Biochemist: The target is small ribosomal subunit protein uS9c from Bryopsidineae, possibly a single domain of it: MLSKIGRRKTAIANVLIYEGNGEIVINDLDLETYMQYNPFCIHLINKPFSILGLEGKYRTIIKVSGGGLVGQAEASLLAVARVLEKLNPSYRLILKNKGYLTQNAREKERRKYGLKKARKAPQFSKR

The starting binder is a nanobody, numbered sequentially along its chain: QVQLQESGGGLVQAGGSLRLSCAASGNPEDIRSIGWYRQAPGKEREFVAAIASTGYTIYADSVKGRFTISRDNAKNTVYLQMNSLKPEDTAVYYCASRGRKYWGQGTQVTVSS

Predicted structure:
């Protein structure tokens, strides 16, 4: 049973993970209901489990406050990644390569009204 | 074992109000969060509102400002106050608990123009 905190601007997430059946609960609500069936937010929180092949292995309890839904989802992603890294340090390389262990990984991408893809053509005069 | 029983549905004119009730019983963990969903004929079941035992609430955009969800933890009953009803609110309304794992039987709400 491990707990970690993630922060994203004004959003704060406290994540507790232990062995279980794969259920994810946020503020006492199921993940889909809490995120208002927003597939981007739901995928963000599921991603660390799916890339590590851990579906169905843990129960995850998340307490979030502050910010909006996307910020809360990103804070939760960071906290989940930190717990998983602590549970098994070998996960660190995979999580780090996906950018899940840095708290600013998604900010510049979202400034374009929810674009998932981060990549833009290089622009030298853009400031 | 979880039991969810809806009541309060009926026929109402547009602009009117109804209050739905969902009486819940079961393991506290299984009824900690309760939500309302609705299904109109020929459509998929859609989320309406949910409330946790802590009082945290969320609403679908289509009902914000018109619907209010509330909860009496002593009675394990969740209420959906529906104001300013529109014909498009016509549906069978279901309460559900724990990530849509447990469902009630549904109550019909019909809004006439």
């Amino acid at each position: 049973m491990l707990s970690k905190i993630g922060r994203r601007k004004t959003a704060i997430a406290n994540v507790l993970i232990y062995e279980g059946n794969g259920e994810i609960v946020i503020n006492d609500l199921d993940l889909e209901t809490y995120m208002q069936y927003n597939p981007f937010c739901i995928h963000l929180i599921n991603k660390p489990f799916s890339i590590l092949g851990l579906e169905g292995k843990y129960r995850t309890i998340i307490k979030v406050s502050g910010g909006g839904l996307v910020g809360q989802a990103e804070a939760s992603l960071l906290a989940v990644a930190r717990v998983l890294e602590k549970l098994n340090p070998s996960y660190r390389l995979i999580l780090k390569n996906k950018g899940y262990l840095t708290q600013n990984a998604r900010e510049k991408e979202r400034r374009k009204y929810g674009l998932k893809k981060a990549r833009k053509a290089p622009q030298f005069s853009k400031r | 074992q979880v039991q969810l029983q809806e009541s309060g549905g009926g026929l109402v004119q547009a602009g009117g109000s109804l209050r739905l009730s969902c009486a819940a019983s079961g393991n506290p963990e299984d009824i900690r969060s309760i939500g309302w969903y609705r299904q109109a004929p020929g459509k998929e079941r859609e989320f309406v509102a949910a409330i946790a035992s802590t009082g945290y609430t969320i609403y679908a955009d289509s009902v914000k400002g018109r619907f209010t969800i509330s909860r009496d933890n002593a009675k394990n009953t969740v209420y959906l106050q529906m104001n300013s009803l529109k014909p498009e609110d016509t549906a069978v309304y279901y309460c559900a608990s724990r990530g849509r794992k447990y469902w009630g039987q549904g109550t019909q709400v019909t809004v006439s123009s």

Structural biologist: The structures and binding outcomes here are all computed, with no measurements behind them.

Biochemist: With the starting nanobody as our template, should a variant carrying Glu29Ala and Thr54Asn bind worse?

Structural biologist: Yes, it is predicted to bind worse. In the template, CDR1's Glu29 forms a salt bridge with target Arg59, while CDR2's Thr54 only grazes target Asp28. The variant has no reliable docked position. Alanine cannot keep that charge pairing, a plausible cost, although the two swaps cannot be judged separately.

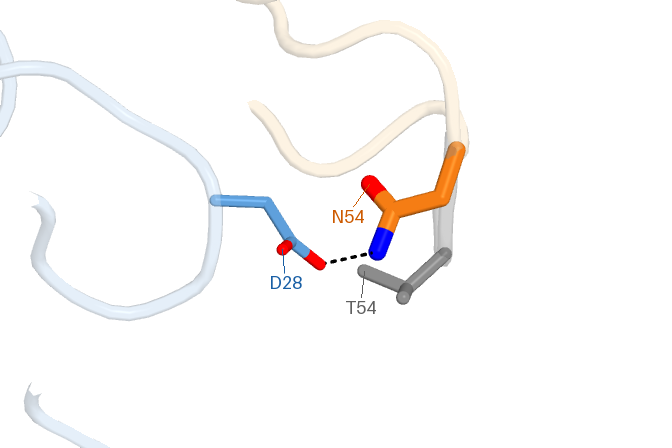
Thr54Asn beside target Asp28, with the old side chain in gray, the new one in orange and target residues in blue. Dashes in these pictures mark polar contacts in a single prediction; the discussion ignores those that don't recur across predictions.

Biochemist: Is Thr54Ser alone an improvement or a regression?

Structural biologist: Neither; it is predicted to perform on par. The smaller serine settles against target Asp28 and hydrogen-bonds to it, but binder Tyr56 loses its hydrogen bond to target Tyr34. Gain and loss may cancel, and the template stays as it is.

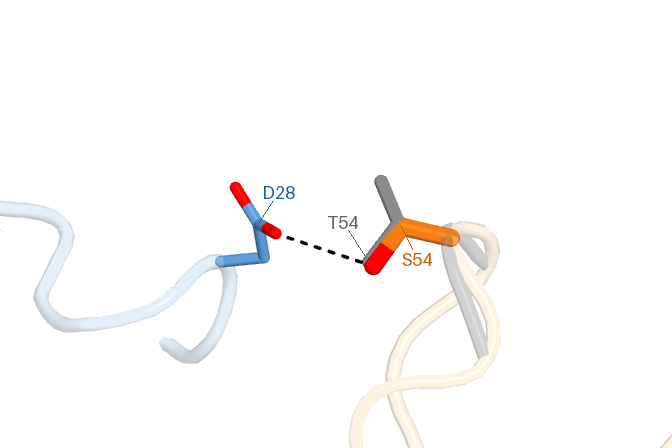
Thr54Ser near target Asp28, with the old binder laid onto the new pose.

Biochemist: Do Glu29Ser and Gly99Asp together leave binding unchanged?

Structural biologist: No, predicted binding goes down, and the complex cannot be modelled with confidence. The bridge to target Arg59 is again forfeited. In CDR3, Gly99 hydrogen-bonds through its backbone to target Asp30, so aspartate there would bring like charges together. Either swap could be responsible.

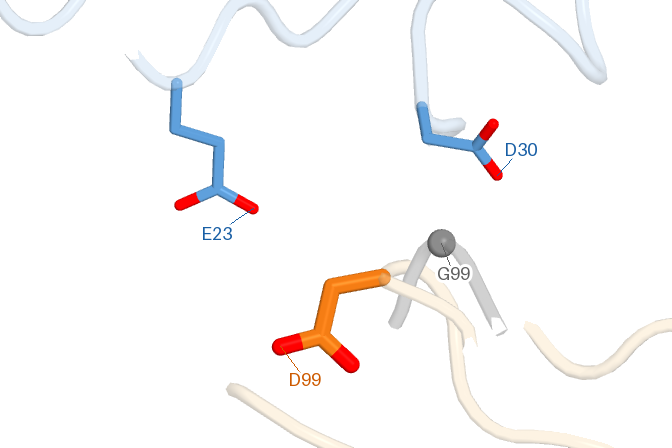
Gly99Asp near target Glu23 and Asp30, with the variant laid onto the earlier design's pose.

Biochemist: How does Ile58Val affect recognition of the target?

Structural biologist: Predicted recognition improves greatly. Ile58 in CDR2 rests against target Leu29, Thr33 and Tyr34, whereas the shorter valine meets target Gln36. Over in CDR3, Arg98 now lies against target Val25 and Leu29 and hydrogen-bonds to the backbone of Asp28. Binder Arg32 also escapes the like charge of target Arg59, though binder Tyr37 stops packing against the target's own Tyr37. Removing a little bulk seems to let the nanobody seat itself better. This variant becomes the template.

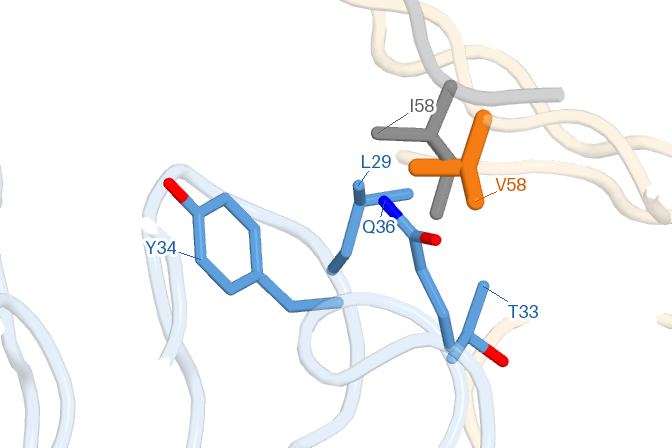
Ile58Val with target Leu29, Thr33, Tyr34 and Gln36.

Biochemist: Does the nanobody bind better with Ala50Leu and Gly99Arg?

Structural biologist: No, it is expected to bind much worse. Ala50 in CDR2 just brushes target Leu29 and Thr33, and Gly99 now only skims target Asp30. With both enlarged, no dependable complex emerges. Crowding is possible at either site, since a light contact need not mean spare room.

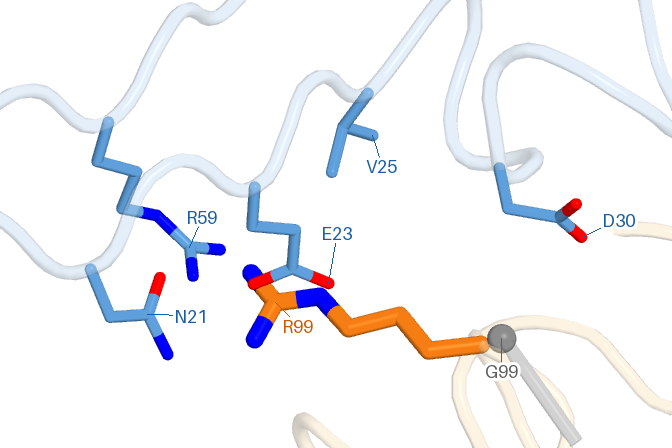
Gly99Arg near target Glu23, Val25, Asp30 and Arg59, with the variant laid onto the earlier design's pose.

Biochemist: Should the Ala52Ser variant bind worse than the template?

Structural biologist: Yes, far worse by prediction. Ala52 in CDR2 sets its methyl group against target Leu29, and with serine the docking becomes uncertain. A hydroxyl beside that greasy side chain may give up water without finding a good hydrogen-bond partner.

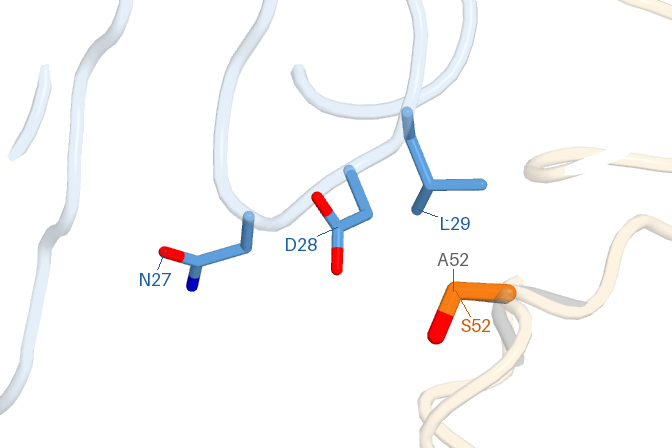
Ala52Ser near target Asn27, Asp28 and Leu29, with the variant laid onto the earlier design's pose.

Biochemist: Is Tyr56Leu with Arg100Val a step forward or back?

Structural biologist: A large step back in predicted binding. Tyr56 in CDR2 lies against target Leu29 and Tyr34, hydrogen-bonding to the latter. Arg100 in CDR3 forms salt bridges with target Asp30 and Glu32 and hydrogen bonds with target Thr33 and Tyr37. Neither hydrocarbon replacement can supply those polar links, which may be why the variant finds no convincing fit.

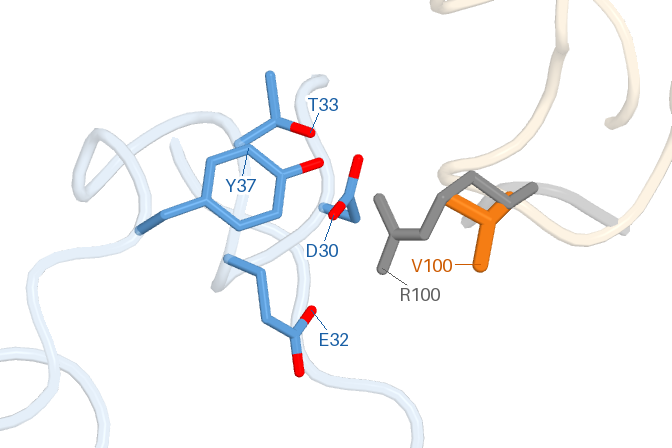
Arg100Val near target Asp30, Glu32, Thr33 and Tyr37, with the variant laid onto the earlier design's pose.

Biochemist: Does Ser33His leave binding where it is?

Structural biologist: No, predicted binding falls steeply. Ser33 in CDR1 tucks against target Leu29 and hydrogen-bonds to the backbone of target Asp28. The histidine variant cannot be placed reliably. Reaching a backbone takes a close approach, and an imidazole ring is probably too bulky for it.

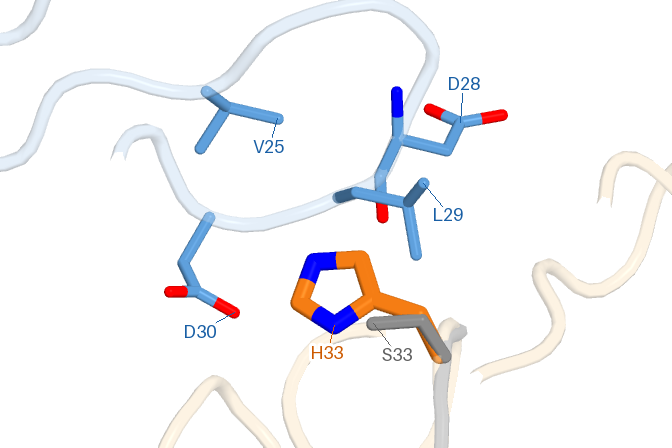
Ser33His near target Val25, Asp28, Leu29 and Asp30, with the variant laid onto the earlier design's pose.

Biochemist: What do Thr54Ser and Gly99Phe together do to recognition?

Structural biologist: Modelled recognition improves greatly. Binder position 54 only grazes target Asp28, before and after. But where glycine hardly reaches Asp30, Phe99 spreads across target Glu23, Ile24, Val25 and Asp30, and its backbone hydrogen-bonds to Asp30. Binder Arg98 gives up its salt bridge to target Glu23. The ring covering a partly hydrophobic patch is a plausible explanation, although it is not tested alone. Both swaps enter the template.

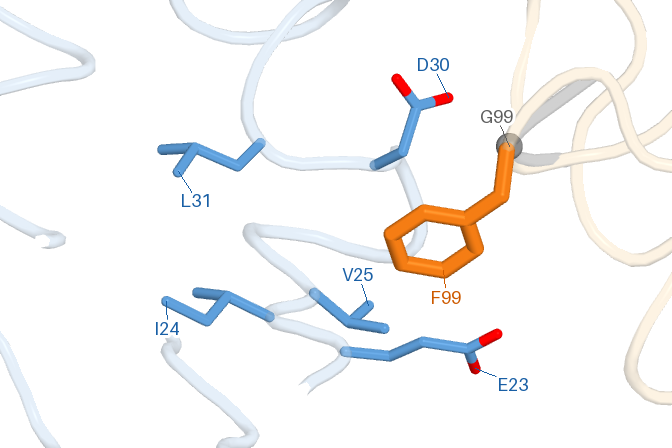
Gly99Phe with target Glu23, Ile24, Val25, Asp30 and Leu31.

Biochemist: Is binding better with Ser53Val and Phe99Asn?

Structural biologist: No, it is predicted to be worse. At CDR2 position 53, valine brushes target Asp28 much as serine does. Asn99 retains only the packing against Asp30, leaving most of the ring's patch uncovered. Hydrogen bonds also vanish between the two chains' Tyr37 residues and between binder Arg100 and target Thr33, and binder Ala52 leaves Asp28. Lost coverage may matter, but the valine could contribute too.

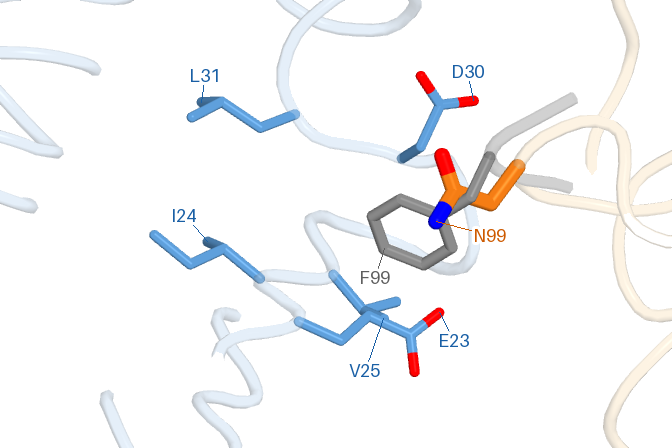
Phe99Asn with target Glu23, Ile24, Val25, Asp30 and Leu31.

Biochemist: Should a variant with Ser53Gln and Arg100Lys bind worse?

Structural biologist: Yes, the prediction puts it below the template. Gln53 makes no lasting contact, and binder Arg32 and Ala52 come away from target Asp28. Lys100 keeps the salt bridge to target Glu32 but loses arginine's links to target Asp30, Thr33 and Tyr37. A lysine amine may be unable to span the partners that a broad guanidinium group can, though the paired swap clouds that reading.

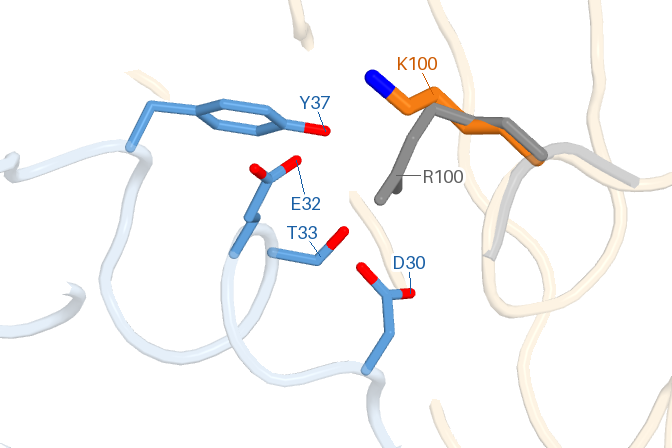
Arg100Lys with target Asp30, Glu32, Thr33 and Tyr37.

Biochemist: Is Ile51Pro a gain or a loss for binding?

Structural biologist: A large predicted loss, with no trustworthy docked structure. Ile51 has only a glancing contact with target Leu29, so contacts hardly explain it. Proline lacks a backbone NH and restricts the chain, so it may distort the start of CDR2.

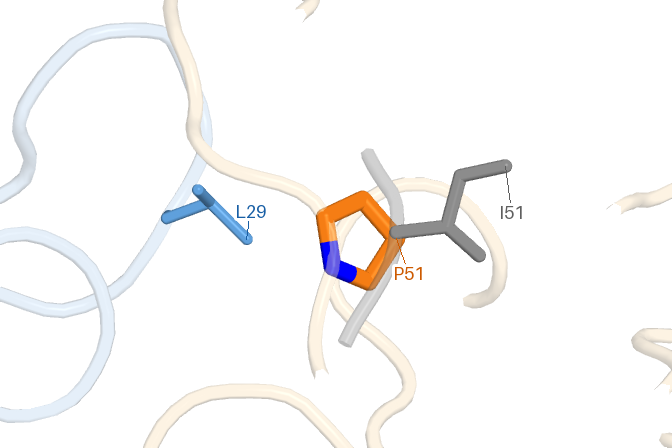
Ile51Pro near target Leu29, with the variant laid onto the earlier design's pose.

Biochemist: Is binding unchanged by Ala52Ser with Phe99Gly?

Structural biologist: No, computed binding drops sharply. Ser52 still sits against target Asp28 and Leu29, as alanine does. Gly99 loses the ring's packing and the backbone hydrogen bond, keeping just a faint touch on Asp30, and binder Arg98 regains its bridge to target Glu23. Uncovering that patch looks costly, but Ala52Ser is damaging alone in the earlier template, so both may contribute.

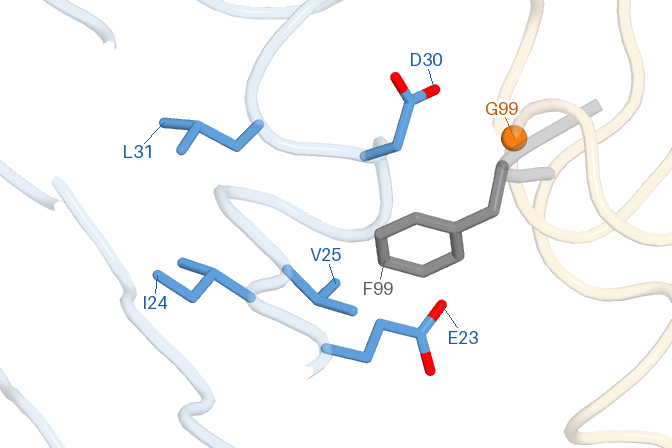
Phe99Gly with target Glu23, Ile24, Val25, Asp30 and Leu31.

Biochemist: What is the effect of Lys101Tyr on recognition?

Structural biologist: Predicted recognition suffers badly. Lys101 in CDR3 forms a salt bridge with target Glu23, and the tyrosine variant has no well-defined binding position. With binder Arg98 no longer paired to that glutamate, the lysine's positive charge may be especially hard to spare.

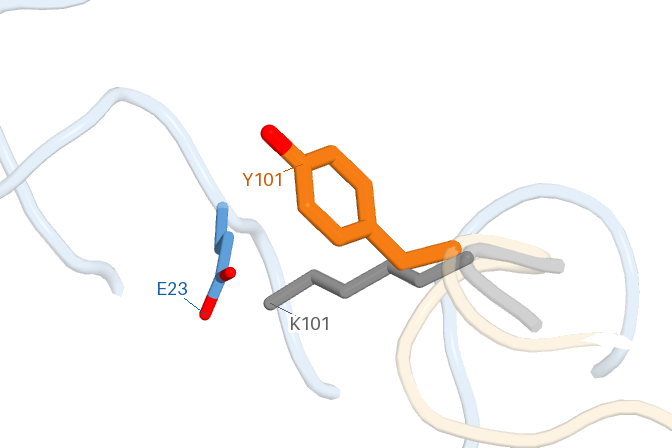
Lys101Tyr near target Glu23, with the variant laid onto the earlier design's pose.

Biochemist: Do Ser33Arg and Ser53Arg give better binding?

Structural biologist: No, the expectation is far worse binding. Binder Ser33 sits against target Leu29, and Ser53 skims target Asp28. Arginines might seem suited to this acidic loop, yet no credible complex results. As with histidine at position 33, bulk may be the obstacle, though either arginine could be at fault.

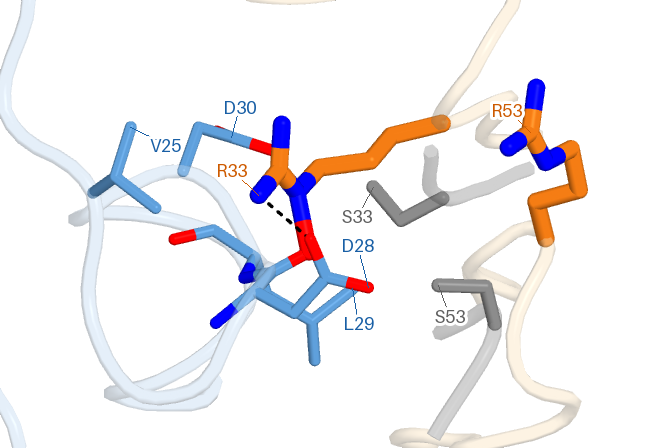
Ser33Arg and Ser53Arg near target Val25, Asp28, Leu29 and Asp30, with the variant laid onto the earlier design's pose.

Biochemist: Should Arg100Ser bind worse than the template?

Structural biologist: Yes, it is predicted to be much worse, and its placement is unreliable. Serine has neither the charge to pair with target Asp30 and Glu32 nor, probably, the reach for target Thr33 and Tyr37. This swap isolates the arginine's importance, and it agrees with the valine and lysine variants.

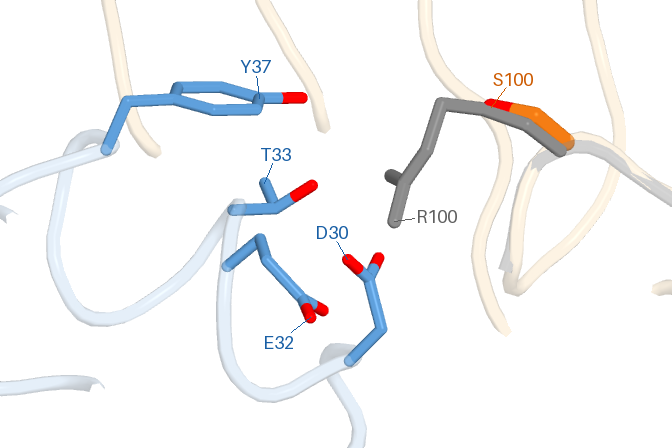
Arg100Ser near target Asp30, Glu32, Thr33 and Tyr37, with the variant laid onto the earlier design's pose.

Biochemist: Are Arg32Lys and Ala50Ser together an improvement or a regression?

Structural biologist: A large predicted regression. Arg32 in CDR1 leans on target Asp28, which lysine scarcely reaches. Ser50 loses alanine's light contacts with target Leu29 and Thr33, and the nanobody shifts on the target. These modest swaps may disturb its seating, but the contacts do not reveal which matters more.

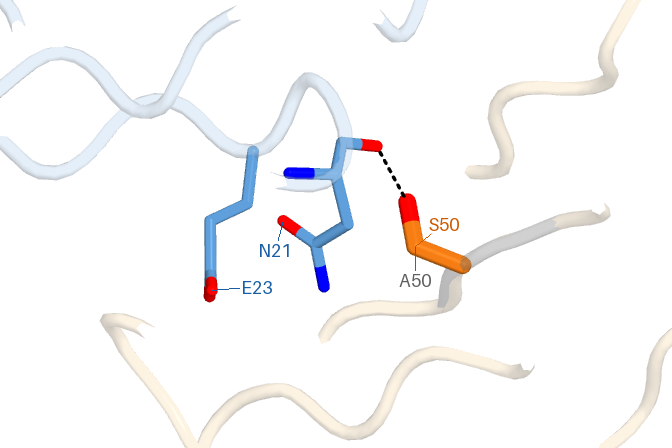
Ala50Ser with target Asn21 and Glu23, with the old binder laid onto the new pose.

Biochemist: Which design comes out best overall?

Structural biologist: The template carrying Thr54Ser, Ile58Val and Gly99Phe, which has a confidently modelled interface and is predicted to bind far better than the starting nanobody: QVQLQESGGGLVQAGGSLRLSCAASGNPEDIRSIGWYRQAPGKEREFVAAIASSGYTVYADSVKGRFTISRDNAKNTVYLQMNSLKPEDTAVYYCASRFRKYWGQGTQVTVSS

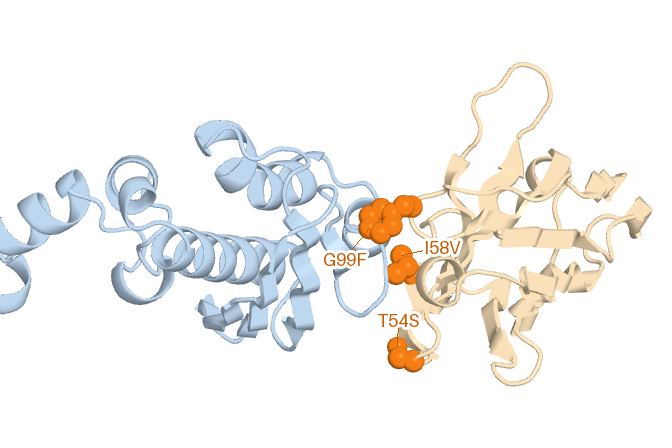
The whole final complex, with the target in pale blue, the binder in pale orange and side chains that differ from the start as orange spheres.

Biochemist: So what does this target want from a binder?

Structural biologist: The predictions favor a CDR3 that combines positive charge with hydrophobic cover. That means arginine at 100 for target Asp30 and Glu32, lysine at 101 for Glu23, and probably phenylalanine at 99 over Ile24 and Val25, with binder Arg98 lying along Val25, Leu29 and Asp30.

Around target Asp28 and Leu29, they favor small binder side chains, particularly Ser33 and Ala52, while valine does better than isoleucine at 58. Binder Tyr56 covers target Leu29 and Tyr34, framework Tyr37 and Phe47 meet target Tyr37, and binder Glu29 pairs with target Arg59. These look worth keeping, though none is changed alone.

The predictions argue against bulk at 33, a hydroxyl at 52, proline at 51, and removing the positive charge at 100 or 101.